Side-chain changes in a minibinder against an ABC transporter ATPase

The binder covered a mostly helical surface of its target, an ABC transporter ATPase (possibly a single domain of it), where charged and polar side chains lie among hydrophobic ones. All structures and effects on binding described here came from computation, not experiment.

Target sequence: MREIKGHIINPTNDALSLVAMDEKGQGNANHHYQVTHDNSTLVDVRFQNGPINEHGVNGLTNEVLLEIVADRLRGFQDGEYRCKENACALTHIEEAQHWLQQRTIERMRRGVEGTHKK

Starting binder, 68 residues forming two helices: NPLERLVRLIRSFIAYWSERARDSRAAVDAGRNVPHDRDQLSLYGGFLRFHRRRLAQLEADLREYLAQ

Structure prediction before any mutation:
């Protein structure tokens, strides 16, 4: 188990414990995280582990988590929490989403490249 | 056909960013979140041009493949 502390920046976040629950696996990444407060698990996050063809859909993706955060920030920007910092954060998250889409496209092209004529 | 699948995927990304652009334009037109939405409109335009260029390339490849 490995404690992660990049979120420790204010009293609310300081109260939240983020732990990688497993050892690093495919892609040198952890696939299981928990967020706890006191003795209660608030969030249990399990990432897609392994190719869908071999294991089926068995977890979340970075793309889903980014969309959740983006959607929340869009709501803040329509309401009382609207601010410059949230606007900037939302813009950067949407840029990250674009680049992950580009990565997916390039991986699919490599899988298709043997069928392109040249 | 793998090329057809890739074309459909890129079209879905274009649809996604088009929807984001429509939402941002509506906010600008309504006077809400104006500086934020204008920055996002510029960014989404770049994303759309990027994906549309790739789509045109793949559609040309697909036409050539089907002509065989």
């Amino acid at each position: 188990m490995r404690e992660i502390k990049g979120h420790i920046i204010n009293p609310t976040n300081d109260a939240l414990s983020l732990v990688a629950m497993d050892e690093k696996g495919q892609g040198n990444a952890n696939h299981h995280y928990q967020v706890t407060h006191d003795n209660s698990t608030l969030v249990d996050v399990r990432f897609q582990n392994g190719p869908i063809n071999e294991h089926g859909v068995n977890g979340l993706t970075n793309e889903v988590l980014l969309e959740i955060v983006a959607d929340r920030l869009r709501g803040f920007q329509d309401g009382e929490y609207r601010c410059k910092e949230n606007a900037c954060a939302l813009t950067h998250i949407e840029e990250a989403q674009h680049w992950l889409q580009q990565r997916t496209i390039e991986r699919m092209r490599r899988g298709v490249e043997g069928t392109h004529k040249k | 056909n793998p090329l057809e699948r890739l074309v459909r995927l890129i079209r879905s990304f274009i649809a996604y960013w088009s929807e984001r652009a429509r939402d941002s334009r509506a906010a600008v037109d309504a006077g809400r979140n104006v500086p934020h939405d204008r920055d996002q409109l510029s960014l989404y335009g770049g994303f759309l041009r990027f994906h549309r260029r790739r789509l045109a390339q793949l559609e040309a490849d697909l036409r050539e493949y089907l002509a065989q």

Each variant was made from, and compared with, the best design up to that point, called the parent. All changes were in the binder.

1. W17N replaced a first-helix tryptophan that lay against target E94, Q97, H98 and Q101 and hydrogen-bonded to Q101. The variant came out behind in the prediction. It could not be placed reliably on the target, but asparagine was probably too small to cover the same patch.

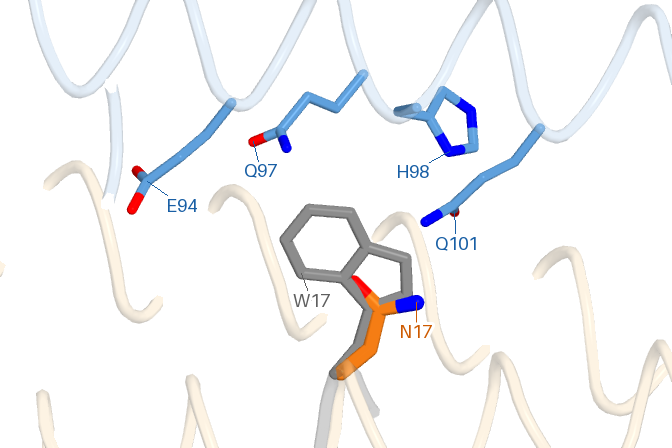
W17N near target E94, Q97, H98 and Q101, with the old side chain gray, the new one orange and target residues blue. Here and below, any dashes link polar atoms that lie close in one sampled model; only those that persist from model to model count as bonds in the text.

2. Y16N removed the neighboring tyrosine, which hydrogen-bonded to target E67. The modelled interaction got weaker. No dependable binding geometry emerged; asparagine can form hydrogen bonds too, but may have lacked the reach.

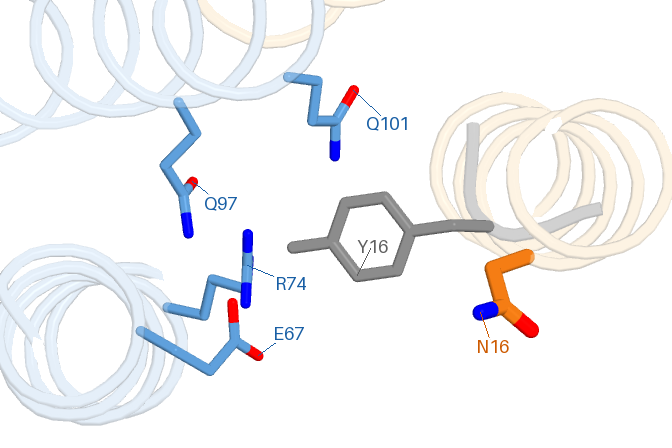
Y16N laid onto the parent's pose, with target E67, R74, Q97 and Q101.

3. Y44N changed a second-helix tyrosine that rested against target E94 and hydrogen-bonded to it. This was predicted to diminish binding. The new contacts were uncertain, though a short amide seems unlikely to replace both a ring and the hydroxyl at its tip.

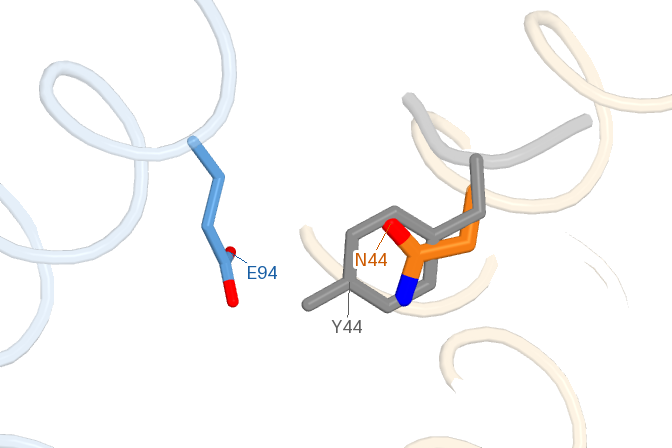
Y44N laid onto the parent's pose, with target E94.

4. R5V+W17L changed an arginine that grazed target M108, along with the tryptophan lying over target E94, Q97, H98 and Q101. The pair ranked lower, and its position on the target was unresolved. As with asparagine, losing the broad ring and its hydrogen-bond donor was a plausible cause, although R5V may have contributed.

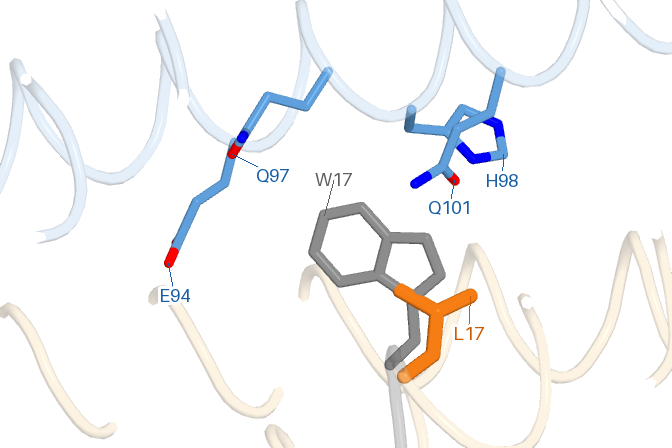
W17L overlaid on the parent's pose, with target E94, Q97, H98 and Q101.

5. L6D+D61H altered a leucine nestled among target I105, M108 and R109, and an aspartate in marginal contact with target H116. The variant was predicted to bind more weakly. It gave no trustworthy complex. Putting a carboxylate against isoleucine and methionine was likely costly, but the two changes were not separated.

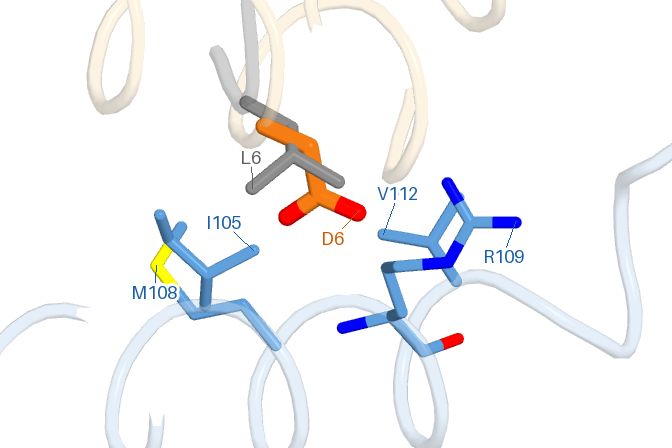
L6D overlaid on the parent's pose, with target I105, M108, R109 and V112.

6. I10V+F47Y shortened an isoleucine touching target I105 and added a hydroxyl to a phenylalanine lying against target E94, E95 and H98. The prediction put it behind the parent, with no clear placement. Valine may have left a gap, or the hydroxyl may have fitted poorly beside the glutamates.

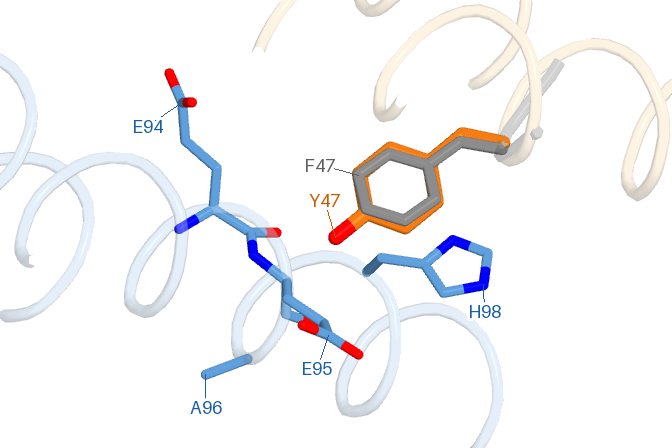
F47Y laid onto the parent's pose, with target E94, E95, A96 and H98.

7. R54E reversed the charge of a second-helix arginine that formed a salt bridge with target E106 and sat close to target R109. The modelled interaction got stronger, and this variant became the parent. E54 paired with target R109, and binder L43 gained contact with target E95. Turning repulsion from R109 into attraction apparently outweighed the lost bridge.

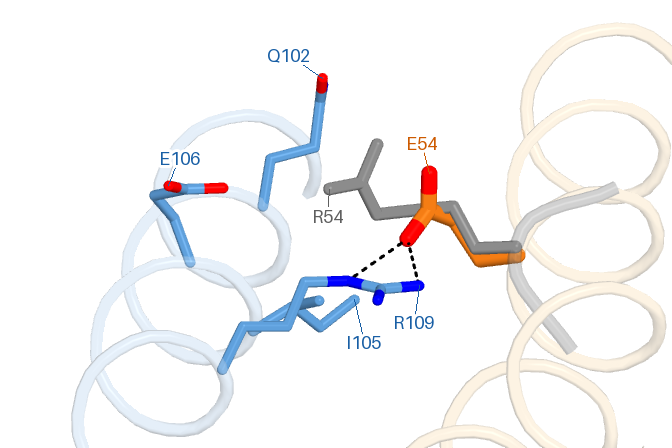
R54E with target Q102, I105, E106 and R109.

8. L43H+F47H put histidines in place of a leucine touching target T91 and E95 and the phenylalanine over target E94, E95 and H98. It ranked far lower, and no reliable arrangement of the chains was found. These positions sit a helical turn apart, so making both more polar probably disrupted a continuous hydrophobic strip.

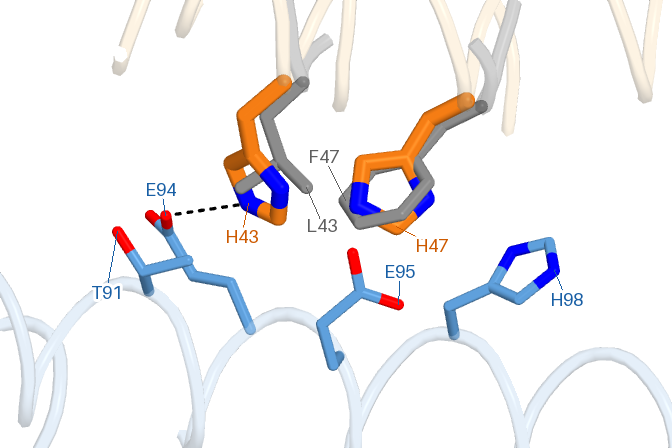
L43H+F47H with target T91, E94, E95 and H98.

9. R5A+Q40K trimmed the arginine that brushed target M108 and replaced a second-helix glutamine hydrogen-bonded to target T91 and E94. The pair was predicted to boost binding, and both changes were kept. K40 retained the bond to target T91, leaned against L90 and formed a salt bridge with E94, while binder A5 remained peripheral. The new charge pair was the likelier explanation, though neither change was tried alone.

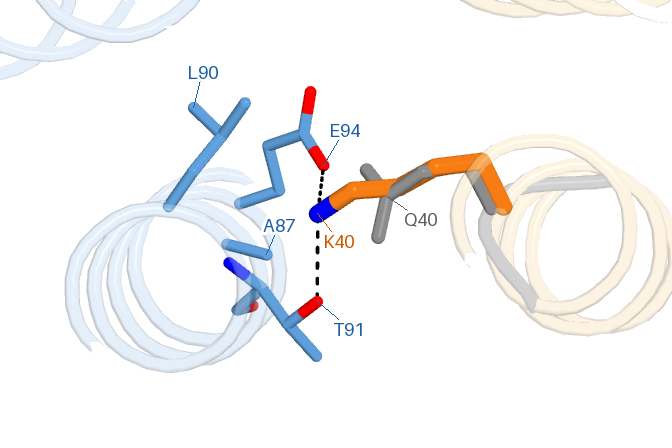
Q40K with target A87, L90, T91 and E94.

10. A5M+Y44K enlarged the alanine at the edge of target M108 and replaced the tyrosine bonded to target E94. The variant was predicted to bind far more weakly. M5 still hardly reached the target. K44 formed a salt bridge with E94, but binder K40 lost its own bridge there and traded contact with target L90 for A87. In the binder's loop, R32 paired with target D78 but neared R82, and N33 lost its bond to the backbone of target Q77. The lysines may have competed for one glutamate, with the ring's packing lost as well.

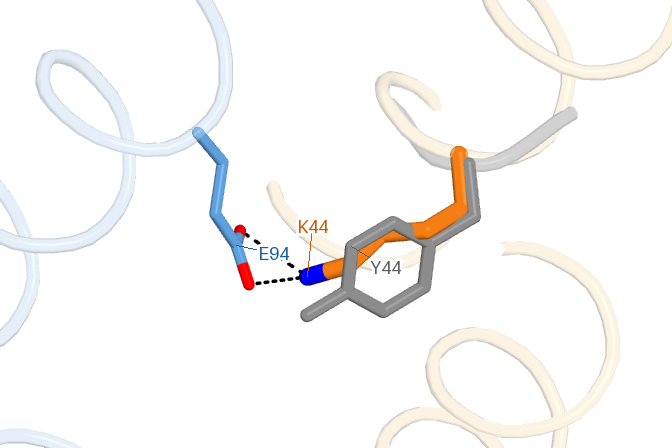
Y44K with target E94.

11. K40N+L58F exchanged the lysine engaging target L90, T91 and E94, and a leucine against target R109. It came out behind in the prediction. N40 kept only the hydrogen bond to T91, while F58 still touched R109. Among other shifts, binder R20 paired with target E94 and binder L6 lost contact with R109. Losing lysine's charge and reach was a likely cost, although the bulkier F58 could have shared the blame.

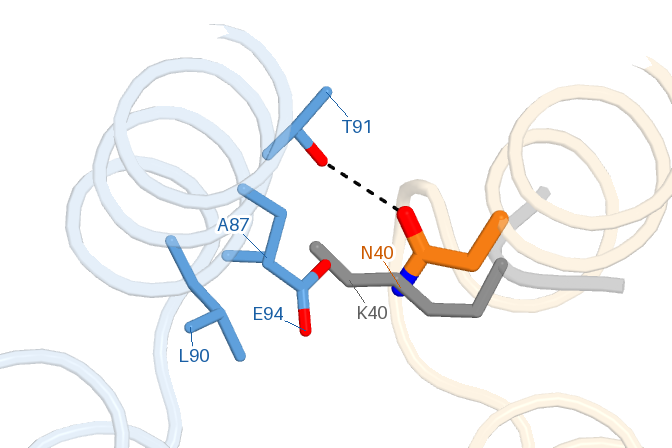
K40N with target A87, L90, T91 and E94.

12. Q68R changed the binder's last residue, which had no lasting contact with the target. Predicted binding was essentially unchanged, and the parent was retained. Arginine found no regular partner either, as might be expected at a loose chain end.

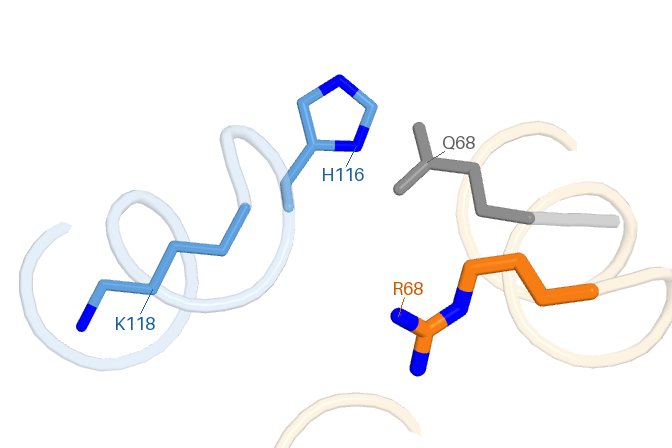
Q68R with target H116 and K118.

13. D37H replaced an aspartate early in the second helix that made no consistent target contact. The variant was predicted to bind more tightly and became the parent. H37 hydrogen-bonded to target D78. Histidine can donate a bond to a carboxylate, and removing a negative charge near D78 may also have helped.

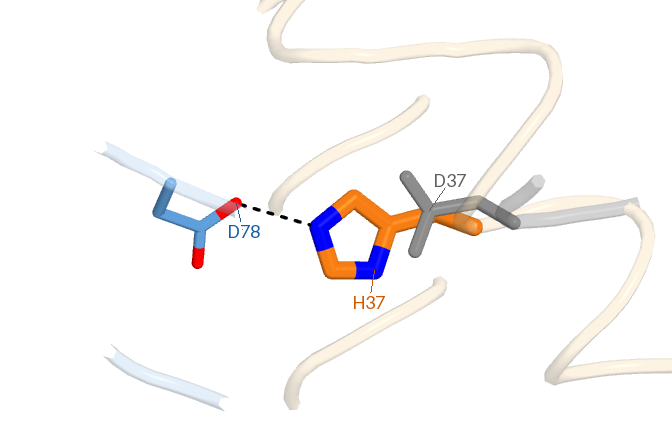
D37H with target D78.

14. L9V+L58A shrank two leucines, the first resting on target M108 and the second by now only skimming target R109. The pair came out ahead in the prediction and was carried forward. V9 and A58 kept those same contacts. Elsewhere, binder F13 reached target T104, binder E54 lay against target I105, and binder D61 formed a salt bridge with target R109. Less bulk may have let the helices settle closer, but the effect could not be assigned to either change.

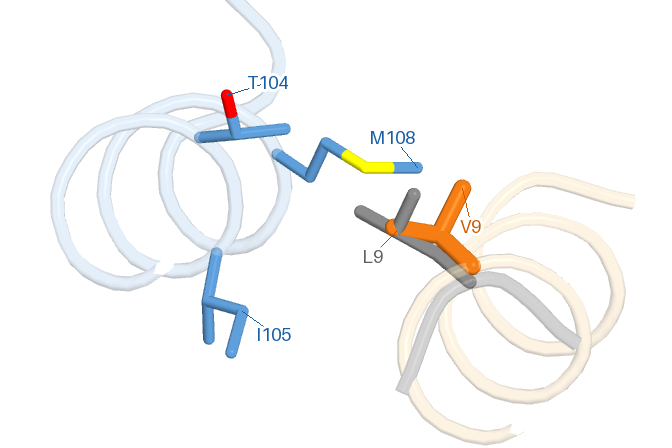
L9V with target T104, I105 and M108.

15. K40R swapped one positive residue for another where lysine touched target L90, hydrogen-bonded to T91 and paired with E94. It ranked lower. Arginine made the same contacts, so these did not explain the result. Its larger head may have disturbed nearby packing: binder R20 and R32 no longer rested against target R74 and D78, respectively, although binder N33 gained a bond to target R82.

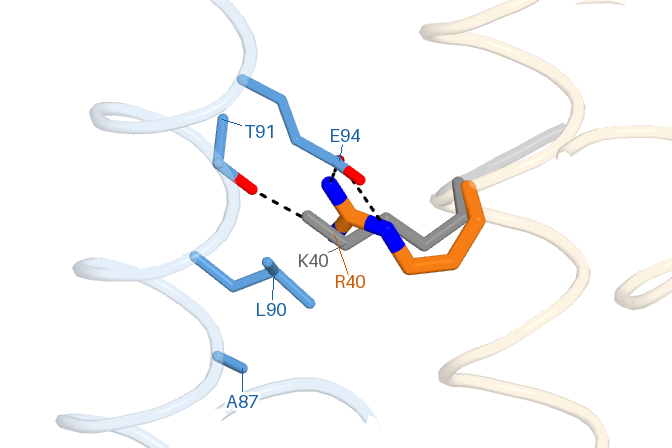
K40R with target A87, L90, T91 and E94.

16. Y44E put a glutamate in place of the tyrosine that covered target E94 and hydrogen-bonded to it. The modelled interaction got much weaker. E44 sat close to the equally negative E94, binder K40 approached target R74, and binder W17 lost contact with target Q97 and H98. Charge repulsion, added to the loss of the ring, probably unsettled the center of the interface.

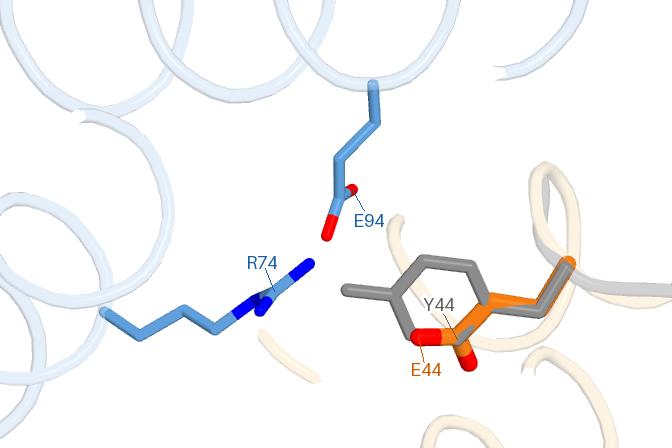
Y44E with target R74 and E94.

17. F47W enlarged the ring lying against target E94, E95 and H98. The change was predicted to diminish binding. Tryptophan touched the same residues, leaving no obvious cause, though phenylalanine may simply have fitted the space better.

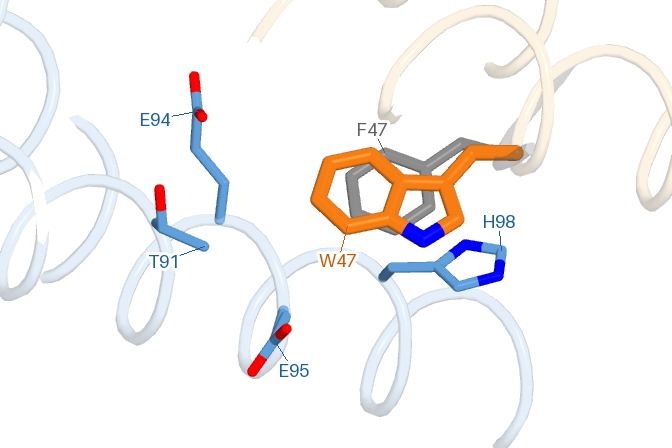
F47W with target T91, E94, E95 and H98.

The best design was variant 14, which carried R5A+L9V+D37H+Q40K+R54E+L58A. It ranked far higher than the start, and its interface was predicted with confidence.

Final sequence: NPLEALVRVIRSFIAYWSERARDSRAAVDAGRNVPHHRDKLSLYGGFLRFHRRELAQAEADLREYLAQ

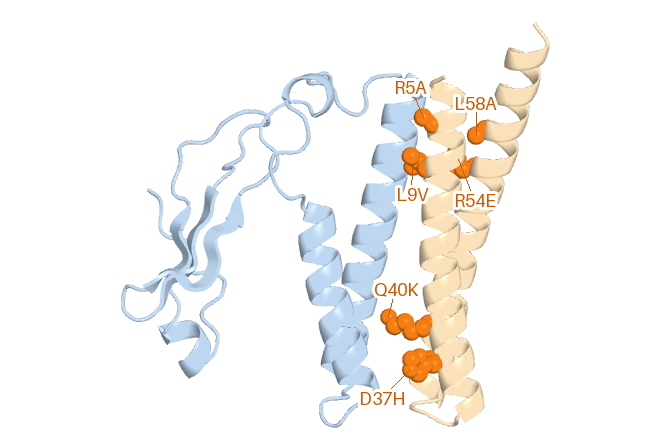
The final complex, with the target pale blue, the binder pale orange and side chains that differ from the start as orange spheres.

The predictions favored an aromatic center on the binder: W17, Y44 and F47 over the target helix from E94 to Q101, with Y16 reaching target E67. Every variant that replaced one of these ranked lower, even those with another aromatic at position 47. Toward target I105 and M108, the preferred design had aliphatic residues at binder positions 6, 9 and 10, and the smaller V9 and A58 were favored as a pair.

Around that center, the predictions favored polar residues matched to their target neighbors: glutamate at 54 for R109, histidine at 37 for D78, and lysine rather than arginine at 40 for E94. They argued most strongly against either charge at position 44 and against histidines at 43 and 47 together, and more tentatively against an acid at position 6.